The target was a DUF302 domain-containing protein. Its binding site combined a strand running from Gly to Arg, the face of a neighboring helix and a patch of proline and arginine. The binder was an 84-residue minibinder that met this site with a four-stranded sheet. All structures and outcomes here were computed, so the effects on binding are predictions that experiments might not reproduce.

Target sequence: MADIGITVTLDRPFDEAVETVVAALAREGFGVISRIDLDKAFAEKLGEAFRRYTILGACNPRLARTAVTARPEVGLLLPCNVVVEEQGAGALVRIVDAGQMMAMGDLATTPEIAELARDAGARLGRVADALGAA

Starting binder sequence: DDEKEFEKYVETFDEETQKQILKELDEAIEKFEKSGEDGVSYFWWEDKDGNLISATFLFQKGRLTSIVIYDDKDDEVKIFKFRR

This is the structural model for those sequences.
């Protein structure tokens, strides 16, 4: 099964799930720098109801500064997205696979990018583990 | 409510940094109180040794609910919760 990310289920109401995800990201050095509520965009722009679906942009400032310095075009793939969507009384969390993302084009031929992909991937994997154990 | 704990944390920085943190927080509060929306605001700075510190301000229904701090120096997270 080829996934572009890791999926974890949280047995918490949506708003609590978002707070839990933000805290878990922070414990691995990622601040949440953006939030896009697609369900609200669909309601506002299309007049269509949709389950709550939020894209959180997660950023580790040190990793991002190093990546952009080494390869300016890497900003096309930043920040690392984490999706939270409502599922019944709980929430589904999807975390991007940083390794796959940073392998796009020839980015991984830059040693600093290859190492950051491994580091960010390990950190985001631990976020998924922490959320799953919760 | 962790308002006093956050104030004490902010006081550990020099006066210029304190003003910057509070300015960013005040601007975020004004923005989200006006809109009434859920959202995030993000701010980072460097301490005197060049270590990066970042803050995520979480808003629900236009009200600040959490401040999450990551301090790169100690690889440490601080979470301040605010009442609704």
């Amino acid at each position: 099964m080829a996934d572009i990310g890791i999926t974890v289920t949280l047995d918490r109401p949506f708003d609590e799930a978002v707070e839990t995800v933000v805290a878990a990201l922070a414990r691995e050095g990622f601040g949440v720098i953006s939030r896009i509520d697609l369900d609200k965009a669909f309601a506002e722009k299309l007049g269509e109801a949709f389950r709550r679906y939020t894209i959180l942009g997660a950023c580790n400032p040190r990793l991002a500064r190093t990546a952009v310095t080494a390869r300016p075009e890497v900003g096309l793939l930043l920040p690392c997205n984490v999706v939270v969507e409502e599922q019944g009384a709980g929430a589904l969390v999807r975390i991007v696979d940083a390794g796959q993302m940073m392998a796009m084009g020839d980015l991984a031929t830059t040693p600093e990018i290859a190492e950051l992909a491994r580091d960010a991937g390990a950190r985001l994997g631990r976020v998924a583990d922490a959320l799953g154990a919760a | 409510d962790d308002e006093k704990e956050f104030e004490k944390y902010v006081e550990t920085f020099d006066e210029e940094t304190q003003k910057q943190i509070l300015k960013e927080l005040d601007e975020a509060i004004e923005k989200f109180e006006k809109s009434g929306e859920d959202g995030v605001s993000y701010f980072w700075w460097e301490d005197k040794d060049g270590n990066l510190i970042s803050a995520t301000f979480l808003f629900q229904k236009g009200r600040l609910t959490s401040i999450v701090i990551y301090d790169d120096k100690d690889d440490e997270v601080k979470i301040f919760k605010f009442r609704r």

Each candidate was compared with its parent, the best design up to that point.

## Candidate 1: positions 42 and 72

Two binder replacements came together: tyrosine 42 to tryptophan and aspartate 72 to leucine. Tyr42, on the first strand, had rested against the target's Gly31 and Ile33, while Asp72, in a loop, had formed a salt bridge with target Arg62.

The calculation disfavored the pair and could not place the binder reliably. Leucine cannot form that salt bridge, and the larger ring may have fitted poorly, but the effects could not be separated.

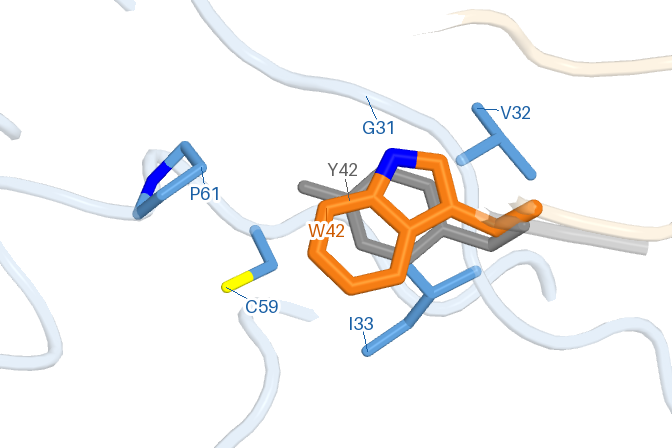
Tyrosine 42 to tryptophan, with the old side chain gray, the new one orange and target residues, including Gly31, Ile33 and Pro61, blue. In every panel, a dashed line is a polar contact in that particular model; a bond that most other predictions lack is treated as absent in the text.

## Candidate 2: position 40

The replacement was valine 40 to lysine. This first-strand valine had lain against the target's Val32, Ser34 and Arg35.

The candidate came out far behind in the prediction, with no dependable binding arrangement. Lysine probably lost the compact nonpolar fit and brought positive charge too near Arg35.

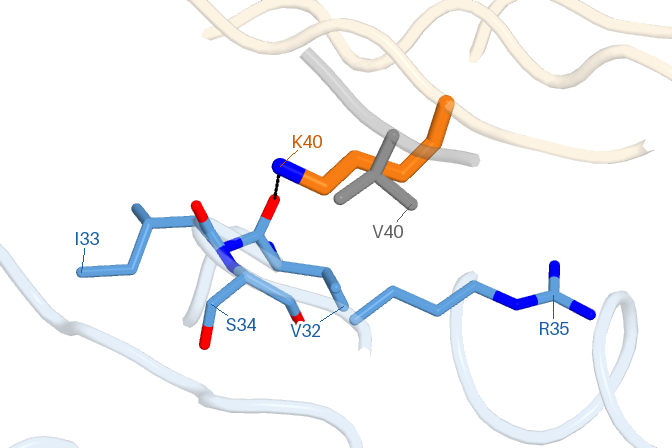
Valine 40 to lysine beside target Val32, Ser34 and Arg35.

## Candidate 3: position 70

On the third strand, tyrosine 70 to tryptophan changed a ring that had touched target Gly29.

The prediction was essentially unchanged, and the parent stayed. Trp70 only grazed the target's Ala26 and Gly29, so its extra surface apparently went unused.

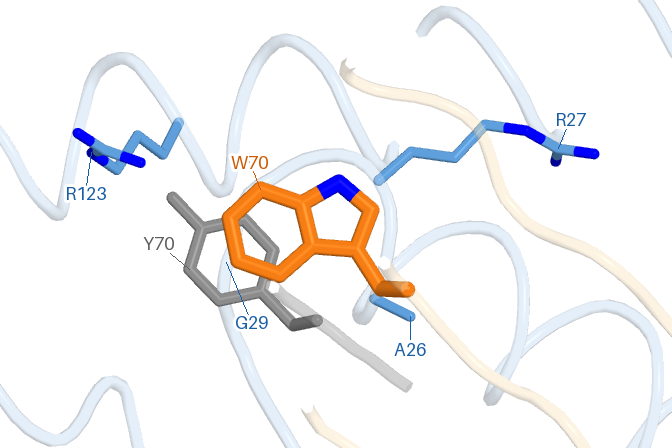
Tyrosine 70 to tryptophan near target Ala26, Arg27 and Gly29.

## Candidate 4: positions 42, 58 and 75

This candidate combined tyrosine 42 to arginine, leucine 58 to threonine and aspartate 75 to alanine. Tyr42 had covered the target's Gly31 and Ile33, Leu58 on the second strand had leaned on Glu19, and Asp75 on the fourth had only brushed Arg123.

The combination was strongly disfavored by the calculation, and its position on the target was uncertain. Losing nonpolar surface at 42 and 58 was a plausible cause, though no replacement was tested alone.

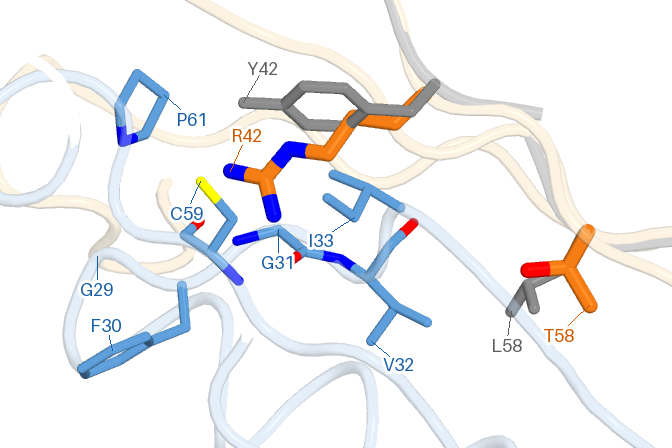
Tyrosine 42 to arginine and leucine 58 to threonine, laid onto the earlier design's pose, with target Gly31, Ile33 and Pro61.

## Candidate 5: positions 11, 42 and 54

The replacements were glutamate 11 to lysine, tyrosine 42 to phenylalanine and serine 54 to glutamate. Only Tyr42 had steadily touched the target, at Gly31 and Ile33. Glu11 lay in the binder's first helix and Ser54 on its second strand.

This candidate came out ahead in the prediction and became the parent. Phe42 kept the old contacts and added the target's Val32 and Pro61. Binder Glu54 and Trp44 also reached Pro61, while Lys11 made no lasting contact. Binder Thr56 shifted from target Val32 to Val22, losing a hydrogen bond. A ring without a hydroxyl may have suited this nonpolar patch, but the gain belonged to the whole set.

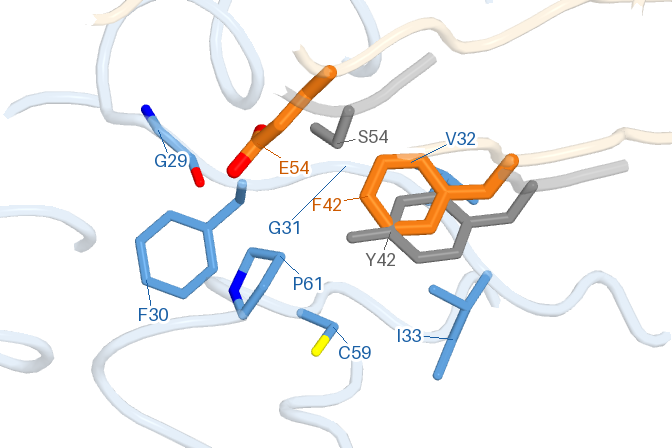
Tyrosine 42 to phenylalanine and serine 54 to glutamate, with target Gly31, Val32, Ile33 and Pro61.

## Candidate 6: positions 56 and 79

Threonine 56 to leucine was paired with isoleucine 79 to leucine. Thr56, on the second strand, had touched target Val22, and Ile79, on the fourth, had touched Ala23.

The pair fell far behind in the prediction, and no trustworthy complex emerged. Leu56 lacked threonine's hydroxyl and was bulkier. Both replacements also removed branching next to the backbone, which tends to support strands.

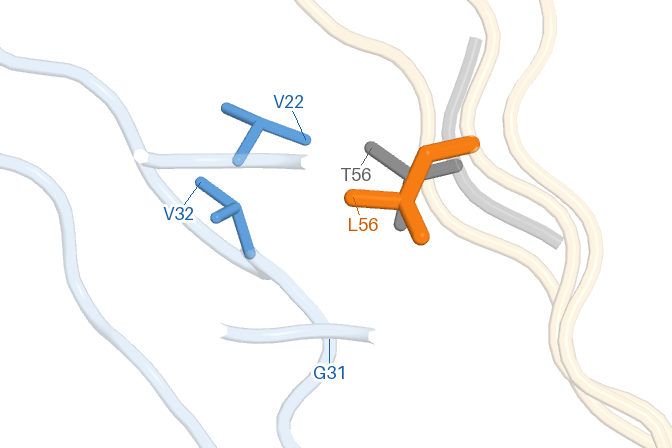
Threonine 56 to leucine beside target Val22, Gly31 and Val32.

## Candidate 7: position 48

Lysine 48 to glutamate reversed the charge of a binder loop residue that had no regular contact with the target.

The calculation favored it, and it was carried forward. Glu48 also stayed clear of the target, but binder Glu54 and Thr56 now hydrogen-bonded to the backbone of target Gly31 and Val32, respectively. Added negative charge may have suited the site's arginines from a distance, though no direct contact explained the gain.

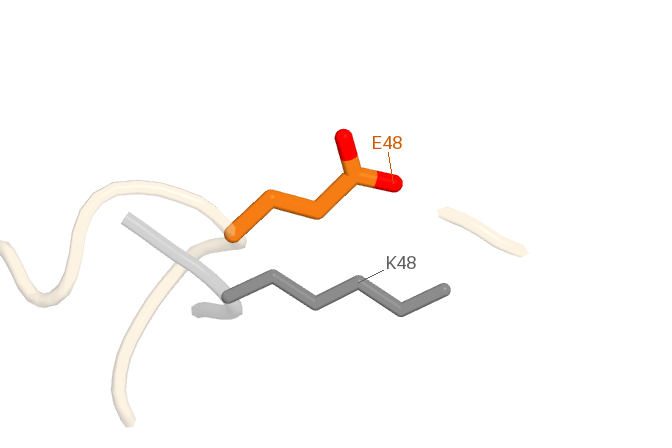
Lysine 48 to glutamate, with no target residue close enough to be drawn.

## Candidate 8: positions 42 and 54

Phenylalanine 42 to threonine came with glutamate 54 to arginine. Phe42 had spanned the target's Gly31, Val32, Ile33 and Pro61, while Glu54 had touched Pro61 and bonded to the Gly31 backbone.

The prediction put this candidate far behind and left its placement unresolved. Threonine was probably too small to cover the patch, and arginine could not accept a hydrogen bond as glutamate can. Either could have been responsible.

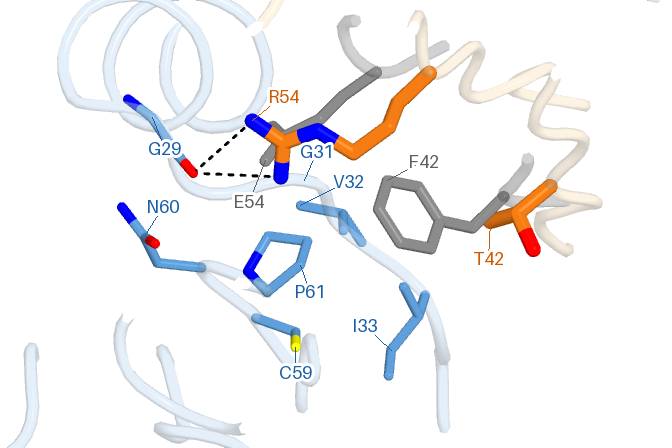
Phenylalanine 42 to threonine and glutamate 54 to arginine near target Gly31, Ile33 and Pro61.

## Candidate 9: positions 45 and 72

Here the replacements were tryptophan 45 to lysine and aspartate 72 to glutamate. Trp45, on the first strand, had made no steady target contact, whereas Asp72 had paired with target Arg62.

Favored by the calculation, this became the new parent. Glu72 kept the salt bridge, and Lys45 remained outside the interface. Binder Glu46 switched from target Arg62 to Arg65, and binder Ser66 gained a hydrogen bond to Glu19. The longer Glu72 may have let each arginine have its own acidic partner, although Lys45 could also have contributed.

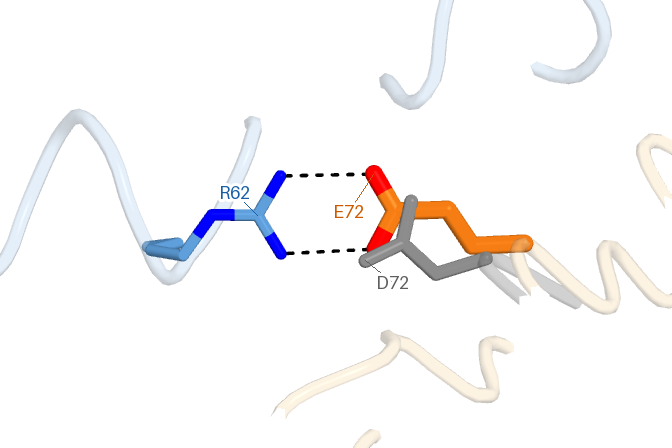
Aspartate 72 to glutamate beside target Arg62.

## Candidate 10: position 79

Isoleucine 79 to valine shortened a side chain that had rested on Ala23 in the target helix.

The calculation found little difference, and the parent was retained. Val79 hardly reached Ala23, suggesting that close contact there mattered little.

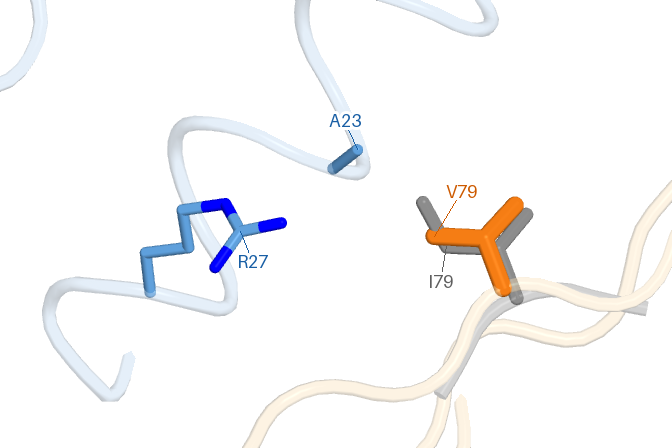
Isoleucine 79 to valine near target Ala23 and Arg27.

## Candidate 11: positions 38 and 44

Aspartate 38 to glutamate accompanied tryptophan 44 to isoleucine. From its loop, Asp38 had formed salt bridges with the target's Arg35, Lys40 and Arg52, despite the nearby Asp37. Trp44, on the first strand, had lain against Pro61.

The calculation heavily disfavored this candidate. Glu38 kept Arg35 and Lys40 but lost Arg52, and sat near the target's acidic Asp15 and Asp37. Ile44 still touched Pro61, but Phe42 no longer did, and the bonds from binder Glu46 and Thr56 disappeared. An overlong acid, the missing ring or both may have unsettled the fit.

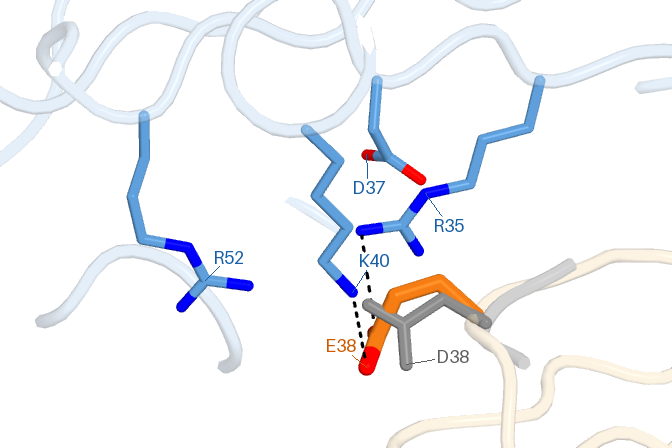
Aspartate 38 to glutamate among target Arg35, Asp37, Lys40 and Arg52.

## Candidate 12: position 56

Threonine 56 to isoleucine was tested alone. Thr56 had touched the target's Val22 and Val32 and hydrogen-bonded to the Val32 backbone.

The result lay far behind the parent in the prediction. Ile56 touched Val22 and Gly31 but made no hydrogen bond, and binder Val77 lost target Ala26. Isoleucine kept threonine's branching, so the missing hydroxyl or added bulk was the likely cause, consistent with the earlier leucine candidate.

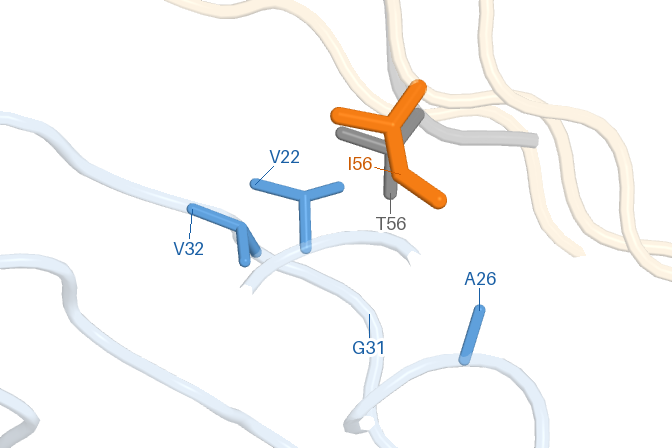
Threonine 56 to isoleucine with target Val22, Ala26, Gly31 and Val32.

## Candidate 13: position 65

Threonine 65 to alanine trimmed a third-strand residue that had only skimmed target Glu19.

It came out ahead in the prediction and was kept. Ala65 touched Glu19 just as lightly. Binder Leu52 gained contact with target Pro61, Leu58 moved from Val22 to Val18, and Ser66 lost its hydrogen bond. The sheet may have settled differently, but the contacts offered no clear explanation.

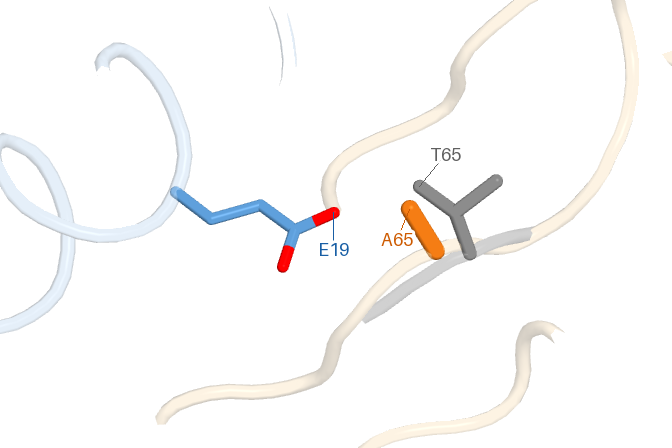
Threonine 65 to alanine near target Glu19.

## Candidate 14: position 46

The replacement was glutamate 46 to phenylalanine, on the first strand. Glu46 had formed a salt bridge with target Arg65.

The calculation disfavored it by a wide margin. Phe46 merely brushed Arg62, while binder Phe42 lost the target's Val32 and Pro61, and Leu52 lost Arg62. The charge pair had probably helped hold these neighboring contacts in place.

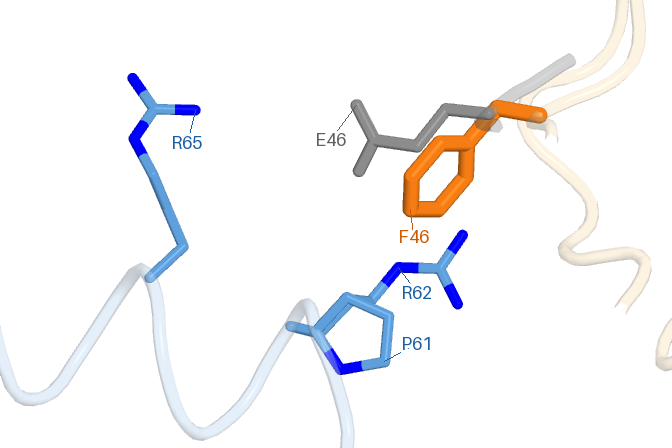
Glutamate 46 to phenylalanine near target Pro61, Arg62 and Arg65.

## Candidate 15: positions 42 and 54

Phenylalanine 42 to tyrosine and glutamate 54 to serine restored two starting residues. Phe42 had covered the target's Gly31, Val32, Ile33 and Pro61, and Glu54 had bonded to the Gly31 backbone.

This candidate came out far behind in the prediction. Tyr42 retained the ring's contacts, but Ser54 made no steady contact, and binder Thr56 lost its hold on Val32. Serine was probably too short to reach the target backbone, though a penalty from the tyrosine hydroxyl could not be excluded.

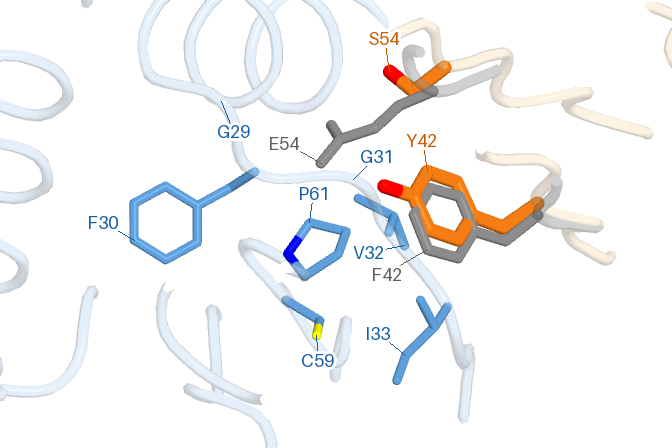
Phenylalanine 42 to tyrosine and glutamate 54 to serine, with target Gly31, Val32, Ile33 and Pro61.

## Candidate 16: position 72

Glutamate 72 to lysine reversed the charge of the loop residue paired with target Arg62.

The reversal was strongly disfavored by the calculation. Lys72 found no stable partner, and binder Glu46 moved from Arg65 back to Arg62. Together with the leucine candidate, this suggested that position 72 needed an acid, which also freed Glu46 for Arg65.

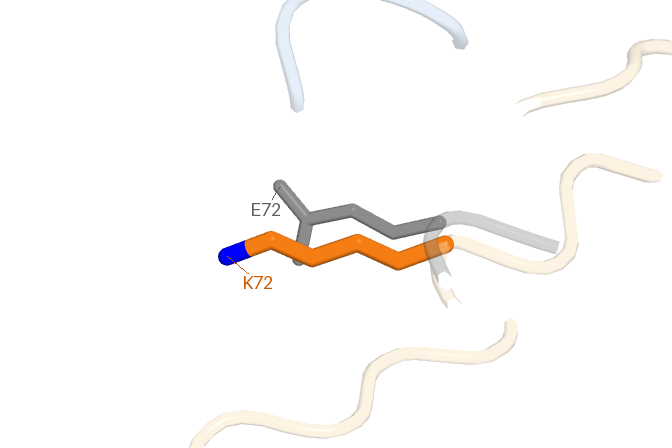
Glutamate 72 to lysine, with the old binder laid onto the new pose and no target residue close enough to be drawn.

## What the predictions favored

The best design was candidate 13, which came out far ahead of the start and had a confidently predicted interface. It carried Lys11, Phe42, Lys45, Glu48, Glu54, Ala65 and Glu72.

Final binder sequence: DDEKEFEKYVKTFDEETQKQILKELDEAIEKFEKSGEDGVSFFWKEDEDGNLIEATFLFQKGRLASIVIYDEKDDEVKIFKFRR

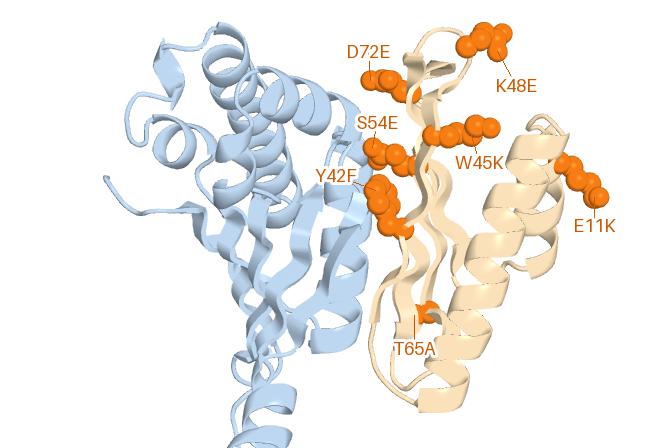
The whole final complex, with the target pale blue, the binder pale orange and side chains that differ from the start as orange spheres.

The predictions favored a nonpolar center, with binder Val40 and Phe42 against the target strand and Phe42, Trp44 and Leu52 around target Pro61. Beside it, they favored side chains able to hydrogen-bond to the target backbone: Glu54 to Gly31 and the small Thr56 to Val32. Binder Leu58, Val68 and Val77 covered the target helix, while positions 70 and 79 tolerated similar residues.

Around this center, the predictions favored acids facing the target's positive charges: binder Asp38 at Arg35, Lys40 and Arg52, Glu46 at Arg65, and Glu72 at Arg62. The clearest things to avoid, each tested alone, were positive charge at 40 or 72, an aromatic ring in place of the acid at 46, and a larger nonpolar side chain at 56. The preferences at 38, 42, 44 and 54 were less certain, because those positions changed only in combination.